# Nanobody design against a DUF2283 domain-containing protein from Thermoproteota

Target sequence: MEKGLAERRPKQYYVEDIERLWIEYDRQTDTLYIYFADKNEEPEEALLVGEDIIVGVKGDKLLSITVNEFSRRIGLEKY

Starting nanobody, numbered sequentially: EVQLVESGGGLVQPGGSLRLSCVGSGRMASVKIMGWYRQAPGQEPEFLARITMFGSTDYADSVKGRFTISRDLAKSTVYLQMDYLKPEDTAVYYCNAERHFTDSEAWGQGTQVTVSS

Predicted complex (target, then binder):
Amino acid sequence: MEKGLAERRPKQYYVEDIERLWIEYDRQTDTLYIYFADKNEEPEEALLVGEDIIVGVKGDKLLSITVNEFSRRIGLEKY
Amino acid sequence: EVQLVESGGGLVQPGGSLRLSCVGSGRMASVKIMGWYRQAPGQEPEFLARITMFGSTDYADSVKGRFTISRDLAKSTVYLQMDYLKPEDTAVYYCNAERHFTDSEAWGQGTQVTVSS
């Protein structure tokens, strides 16, 4: 269950160039890594969203999304 | 710019237990997964265990059931609990951090574990 955000000015993050999206999947840990930035960028902060998502950010810029238990989230078994 | 320091190695008798620690510093937000490897003299490095930011783990078959990886995110520390140690476990144990964006991995300098009667 997701918790609502009740803040007057929620923190917003931007993606600089969505066409530079790339993805890695780690089968052994069932973890999906989604990247929205050049390979020269590294996150300064990792933020937990719910129980199964971590976002990597640098200032206001969204760099990555990490998704736990990915195969179960898309309805597949035995991954 | 990620630094890893292992500790907790030493001499232990067969059947004994030992707990290794790995303290990370620097740009730890760039780390996606941490793990342990070992290398005995004259042998290739061997993967042992790794753990994600969510606590999901992956173990080599050779140590499954005897070794347990865990982490304390607040302390930027990863642990390796080693039980039922055998002489064959004698090696230098290394902490490793895989970083986002497929850059080079970070490695510690290692800690010696010797299992001998």
């Amino acid at each position: 269950m997701e918790k609502g955000l009740a803040e007057r000015r929620p923190k917003q993050y931007y993606v600089e160039d969505i066409e530079r999206l790339w993805i890695e999947y780690d089968r052994q840990t069932d973890t999906l890594y989604i990247y929205f930035a050049d390979k020269n960028e590294e996150p300064e902060e990792a933020l937990l969203v719910g129980e199964d998502i971590i976002v990597g950010v640098k200032g206001d810029k969204l760099l990555s999304i990490t998704v736990n238990e990915f195969s179960r989230r898309i309805g597949l078994e035995k991954y | 710019e990620v630094q890893l320091v292992e500790s907790g190695g030493g001499l232990v008798q067969p059947g004994g237990s030992l707990r290794l620690s790995c303290v990370g510093s620097g740009r730890m937000a760039s780390v996606k997964i941490m793990g342990w490897y070992r290398q005995a003299p004259g042998q290739e490095p061997e993967f042992l265990a790794r753990i994600t930011m969510f606590g999901s783990t992956d173990y080599a078959d050779s140590v499954k059931g005897r070794f347990t990886i865990s982490r304390d995110l607040a302390k930027s520390t990863v642990y390796l609990q080693m039980d039922y140690l055998k002489p064959e476990d004698t090696a230098v144990y290394y902490c490793n951090a895989e970083r986002h964006f497929t850059d080079s991995e970070a490695w510690g300098q290692g800690t010696q574990v010797t299992v001998s009667s």

Nothing was tested in the lab; all structures and effects on binding are model predictions.

## Trial 1: threonine in place of Ser30

Threonine at this CDR1 position weakened predicted binding. Ser30 had only grazed the target's Glu42 and Pro43, and the variant could not be placed reliably. The added methyl group may have been hard to accommodate, though such light contacts explain little.

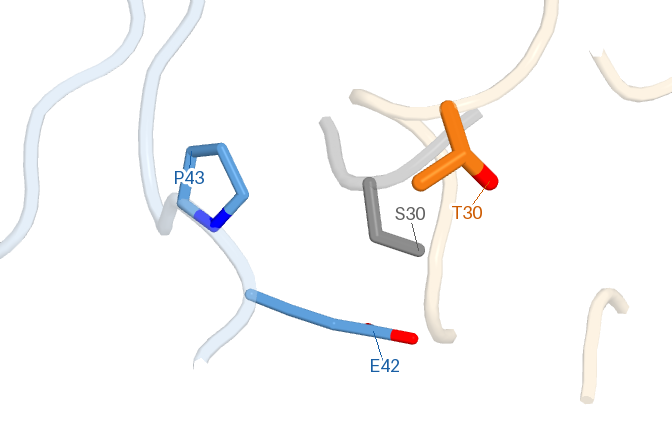
Threonine in place of Ser30 near target Glu42 and Pro43, with the old side chain gray, the new one orange and target residues blue. Only one of the repeated predictions is pictured each time, with dashes for its possible hydrogen bonds; the text follows the consensus of the predictions, so the two can differ.

## Trial 2: serine in place of Asp58

With serine here in CDR2, predicted affinity was lower. Asp58 had rested against the target's Gln28, and the shorter serine may have offered too little surface, although the variant's binding mode was uncertain.

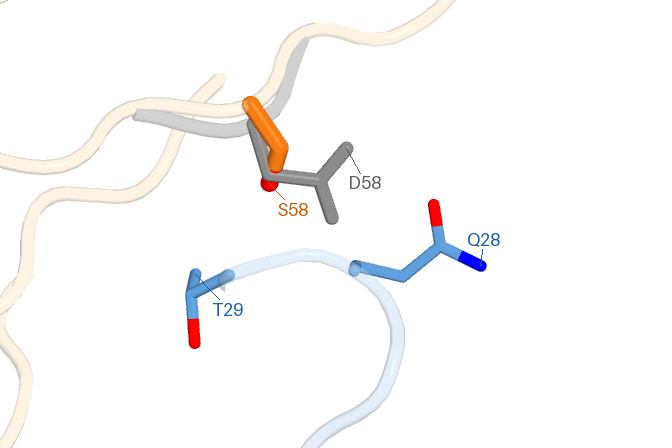
Serine in place of Asp58, overlaid on the earlier pose, with target Gln28 and Thr29.

## Trial 3: methionine in place of His100

This CDR3 change left predicted affinity about level and was not kept. His100 had lain against the target's Tyr33 and Tyr35, hydrogen bonding to the latter. Methionine retained only the packing on Tyr35, and the binder's Asp58 lost its contact. New contacts from the binder's Ser30, Met53 and Phe54 may have compensated.

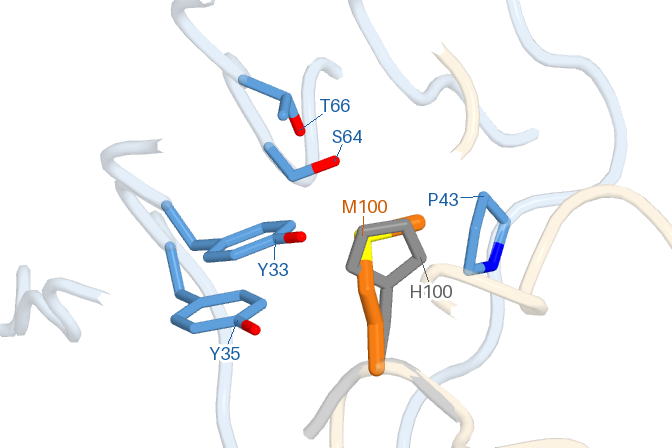
Methionine in place of His100, with target Tyr33, Tyr35 and Pro43.

## Trial 4: arginine in place of Phe54

Arginine in this CDR2 position was expected to reduce affinity. Phe54 had covered the target's Asp52, Ile53, Ile54, Thr66 and Asn68, while the variant found no convincing placement. That partly hydrophobic patch probably suits a nonpolar ring better than a flexible, charged chain.

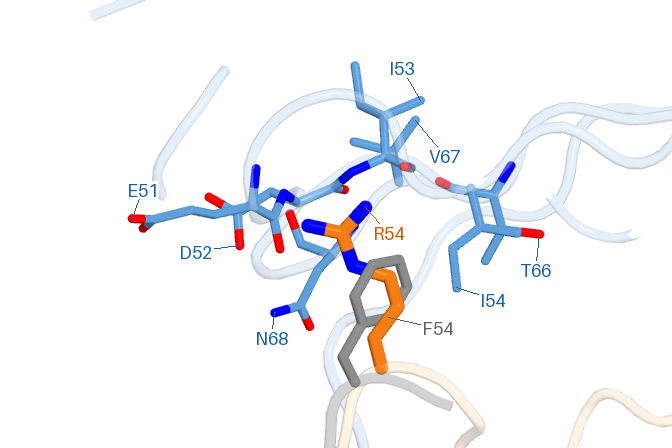
Arginine in place of Phe54, overlaid on the earlier pose, with target Asp52, Ile53, Ile54, Thr66 and Asn68.

## Trial 5: valine in place of Asp58

Valine strengthened predicted binding, and this design became the incumbent. It kept the packing against the target's Gln28, plausibly offering more nonpolar surface than serine while removing a negative charge near an acidic target.

Elsewhere, the binder's Arg50 gained a hydrogen bond to Gln28. Its Arg27 came against the target's Glu42, and its Glu1 no longer sat close to that like charge.

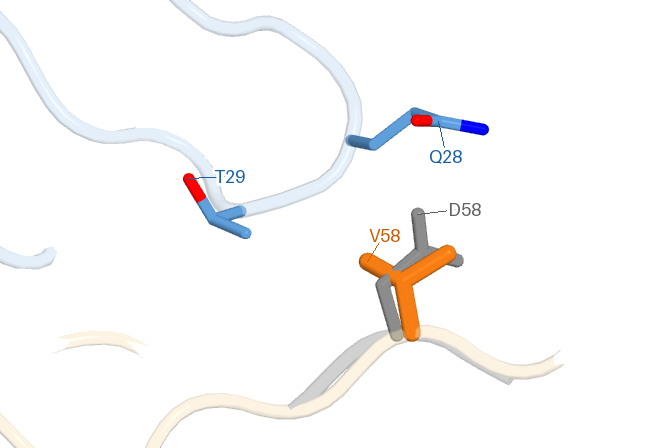
Valine in place of Asp58, with target Gln28 and Thr29.

## Trial 6: tyrosine in place of Ser30, serine in place of Arg50, arginine in place of Phe54

Together, these changes made predicted binding far weaker, leaving no dependable pose. Serine could not reproduce Arg50's salt bridge to the target's Asp26, and tyrosine added bulk near the target's Glu42. Arginine at 54 had already been unfavorable alone, but the loss cannot be divided among the three.

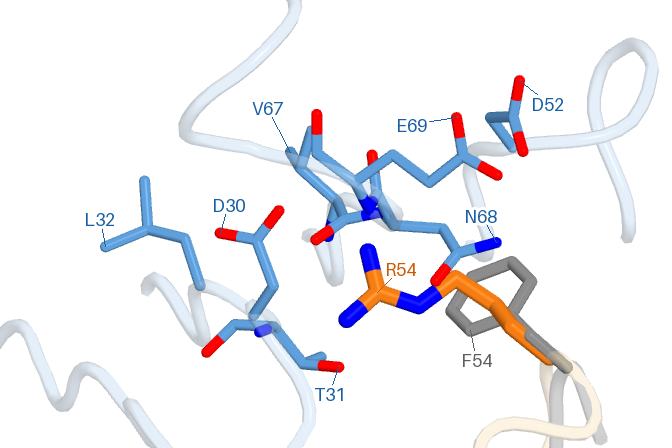
Arginine in place of Phe54, overlaid on the earlier pose, with target Asp52, Val67, Asn68 and Glu69.

## Trial 7: aspartate in place of Thr52, tyrosine in place of Phe54 and Phe101

By the model, this variant was much less likely to bind, and its position was unresolved. Thr52 had leaned on the target's Thr29, and Phe101 in CDR3 had nestled among target residues including Tyr35, Ala37, Pro43 and Leu63. Another acid facing an acidic surface could have been costly, as could burying either new hydroxyl.

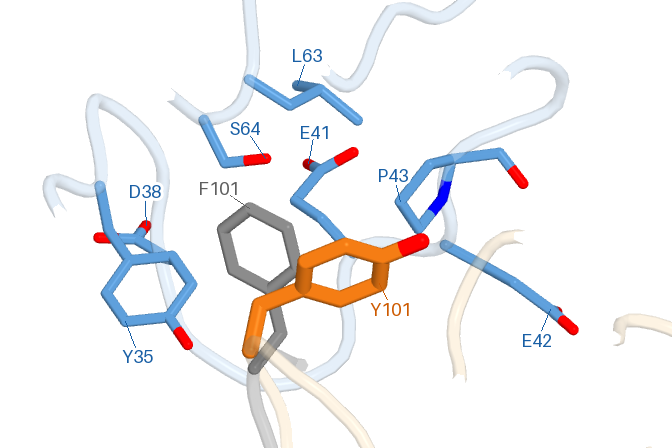
Tyrosine in place of Phe101, overlaid on the earlier pose, with target Tyr35, Pro43 and Leu63.

## Trial 8: lysine in place of Arg27, tyrosine in place of Lys32, leucine in place of Phe101

Predicted affinity hardly moved with this set, so the incumbent stayed. The binder did shift, however. Lys27 lost arginine's salt bridge to the target's Glu42, while Tyr32 hydrogen bonded to Glu42, replacing lysine's salt bridge to the target's Glu24. Leu101 settled against the target's Trp22 and Glu24, and the binder's His100 left the target's Tyr35. Gains and losses apparently balanced.

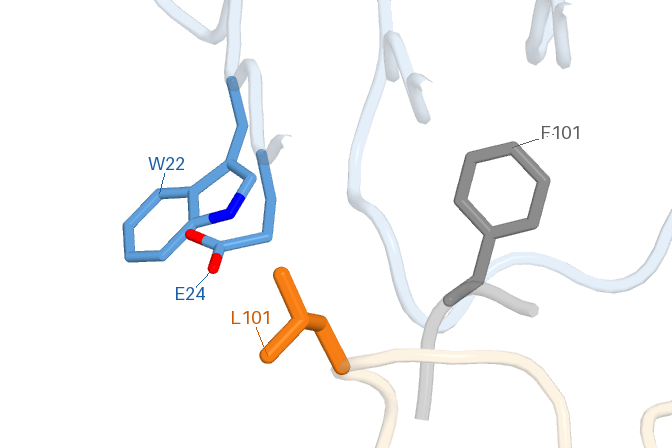
Leucine in place of Phe101, with the old binder overlaid on the new pose, beside target Trp22 and Glu24.

## Trial 9: glutamate in place of Arg50

Reversing this CDR2 charge lowered predicted affinity. Arg50 had formed a salt bridge with the target's Asp26 and a hydrogen bond with its Gln28. Glutamate lost both and put a negative charge beside Asp26, probably turning attraction into repulsion.

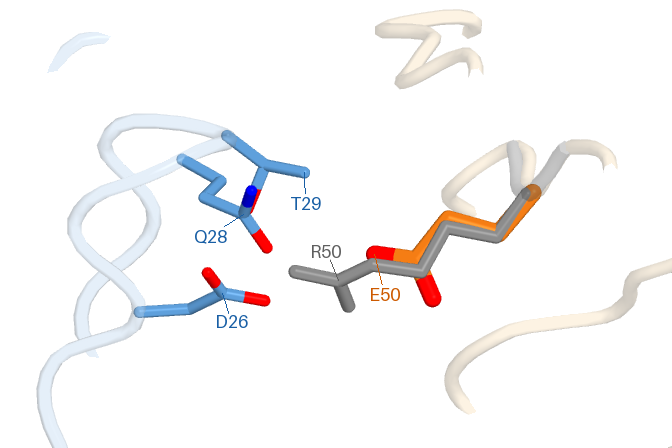
Glutamate in place of Arg50, with target Asp26, Gln28 and Thr29.

## Trial 10: serine in place of Asp103

Serine at this CDR3 position made no real difference to predicted binding and was not adopted. Asp103's salt bridge to the target's Lys39 disappeared, while the binder's Ser30 gained packing on the target's Glu42. The bridge seemed dispensable, as solvent-exposed ion pairs often are.

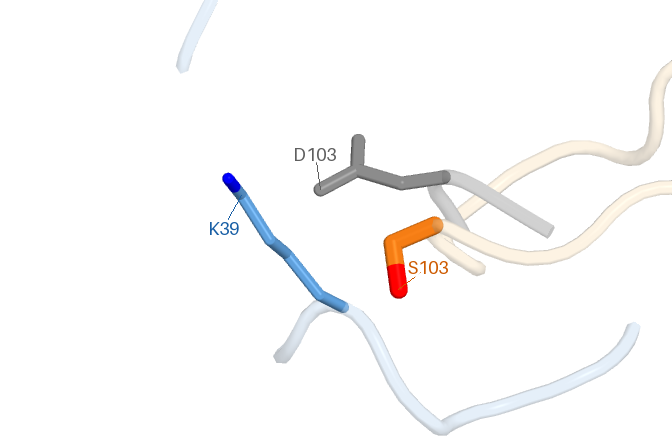
Serine in place of Asp103, with target Lys39.

## Trial 11: methionine in place of Ser56 and Phe101, asparagine in place of Thr102

Predicted affinity fell sharply with this trio, and no clear binding mode emerged. Ser56 in CDR2 had only brushed the target's Thr29 and Asn68, and Thr102 in CDR3 had no lasting contact. Phe101 had the most packing to lose, making flexible methionine there a suspect, though it was never tried alone.

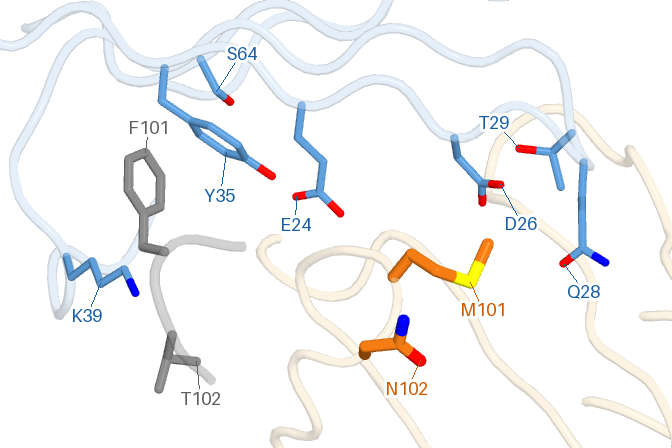
Methionine in place of Phe101 and asparagine in place of Thr102, overlaid on the earlier pose, with target Glu24, Tyr35 and Lys39.

## Trial 12: histidine in place of Ile33, serine in place of Arg50, asparagine in place of Val58

The combination was expected to reduce affinity greatly, and the model could not settle on a pose. Ile33 in CDR1 had lightly touched the target's Asp26 and Tyr33. Removing both Arg50 and Val58 plausibly undid the grip on the target's Asp26 and Gln28, though the larger histidine may also have contributed.

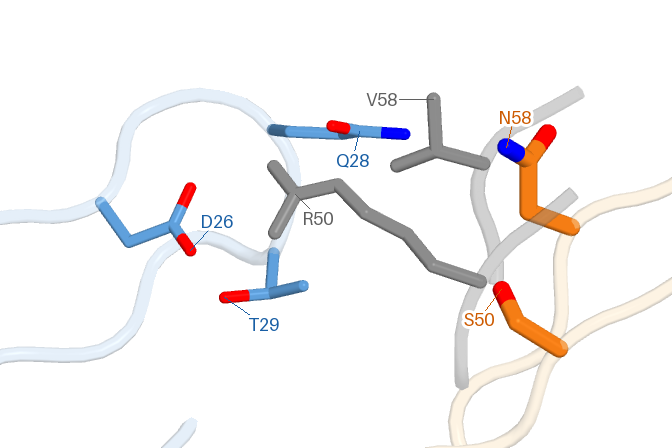
Serine in place of Arg50 and asparagine in place of Val58, with target Asp26, Gln28 and Thr29.

## Trial 13: methionine in place of Thr102

With methionine here, predicted binding was essentially unchanged, and the incumbent remained. Threonine had made no consistent contact, and the longer side chain only skimmed the target's Trp22 and Glu24, apparently too lightly to matter.

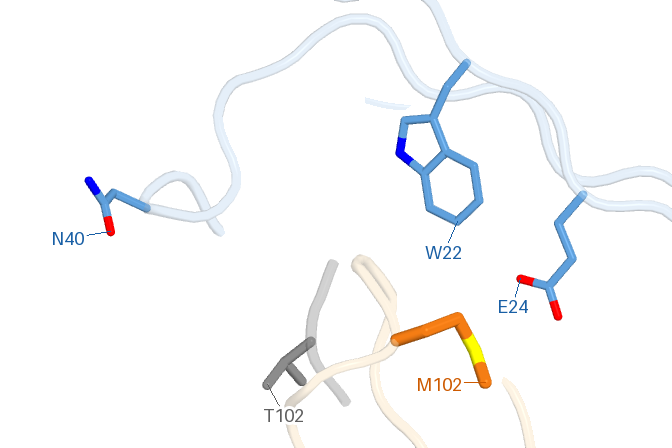
Methionine in place of Thr102, with target Trp22, Glu24 and Asn40.

## Trial 14: lysine in place of Ser56, leucine in place of Phe101, alanine in place of Thr102

These changes raised predicted affinity, and all three were carried forward. Lys56 reached the target's Glu69 and formed a salt bridge that serine could not make. Leu101 kept contact with the target's Tyr35, Ala37 and Glu41 and added Trp22, while giving up others, including Pro43 and Leu63. The binder's His100 picked up that Pro43 contact, and Ala102 just touched the target's Lys39.

The salt bridge is an appealing explanation, but no variant isolated it.

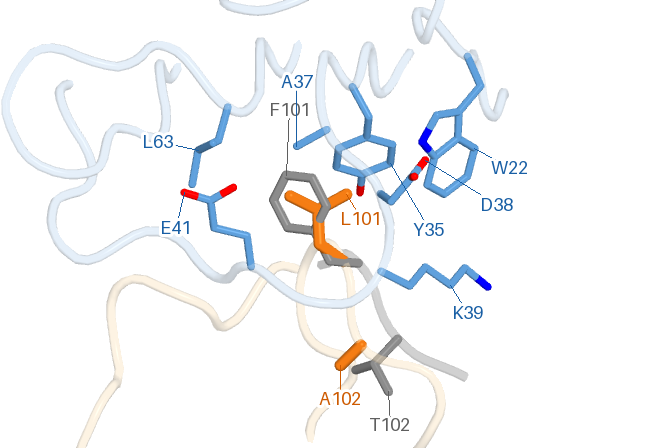
Leucine in place of Phe101 and alanine in place of Thr102, with target Trp22, Tyr35, Ala37, Lys39 and Glu41.

## Trial 15: glutamine in place of Ser30

Glutamine made the nanobody less likely to bind, by the model. It preserved serine's packing on the target's Glu42 and even added a hydrogen bond, so the contacts did not explain the loss. As with threonine, extra size may have been unwelcome.

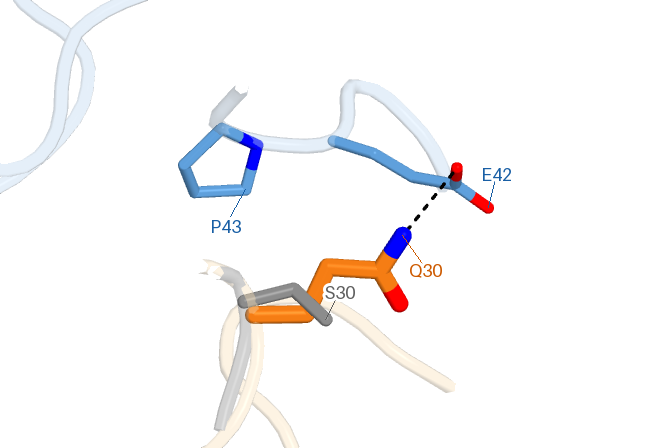
Glutamine in place of Ser30, with target Glu42 and Pro43.

## Trial 16: tryptophan in place of Ser30, histidine in place of Lys56, arginine in place of Ala102

Predicted binding was much weaker with these three changes, and the placement became unreliable. Shorter and mostly neutral, histidine was unlikely to keep Lys56's salt bridge to the target's Glu69. Tryptophan put a bulky ring by the target's Glu42, and arginine may have brought a like charge near its Lys39. Any of these could have contributed.

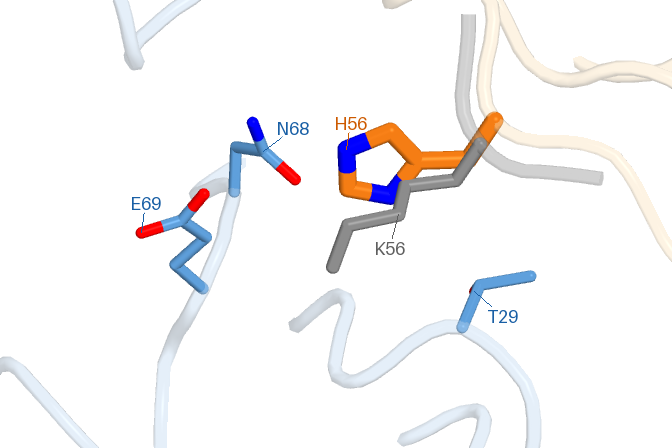
Histidine in place of Lys56, overlaid on the earlier pose, with target Thr29, Asn68 and Glu69.

## Trial 17: threonine in place of Ile33

Threonine here was expected to enhance affinity, and it was kept. A faint contact with the target's Asp26 gave way to an equally faint one with the target's Tyr33, which hardly explained the gain. A smaller, more polar residue may have sat more comfortably beside the binder's Lys32.

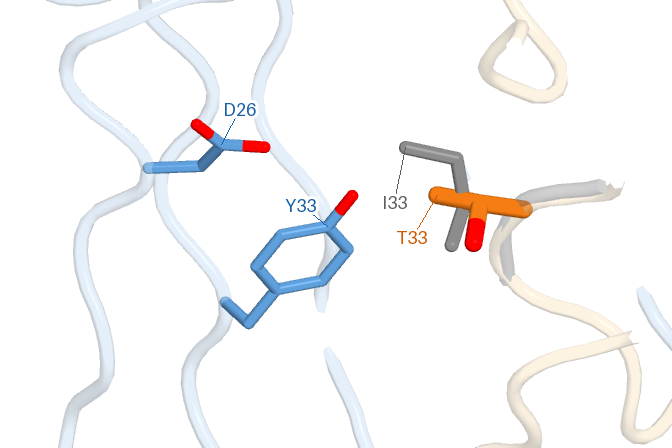
Threonine in place of Ile33, with target Asp26 and Tyr33.

## What the predictions favor

The best design came from trial 17 and differed from the start at Thr33, Lys56, Val58, Leu101 and Ala102. Its predicted binding was far stronger, although the modelled interface was only moderately confident.

Final sequence: EVQLVESGGGLVQPGGSLRLSCVGSGRMASVKTMGWYRQAPGQEPEFLARITMFGKTVYADSVKGRFTISRDLAKSTVYLQMDYLKPEDTAVYYCNAERHLADSEAWGQGTQVTVSS

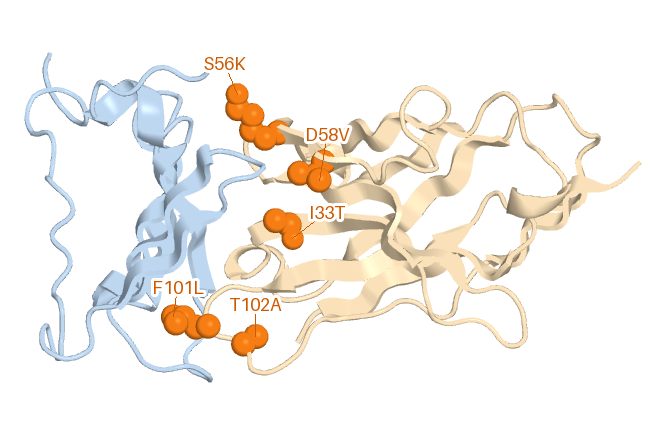
The final complex, with the target pale blue, the binder pale orange and side chains that differ from the start as orange spheres.

The predictions favor positive charges facing the target's acids: Arg50 to Asp26 and, with less direct evidence, Lys56 to Glu69, Lys32 to Glu24 and Arg99 to Glu42. They also favor nonpolar packing, with Phe54 on the target's Ile53 and Ile54, Val58 on its Gln28, and leucine or phenylalanine at 101 by its Tyr35 and Ala37. Small residues suit binder positions 30 and 33, specifically serine and threonine, while 100, 102 and 103 each tolerated a substitution.

They argue against enlarging Ser30, removing the positive charge at 50, putting arginine at 54, or using small polar residues at 58.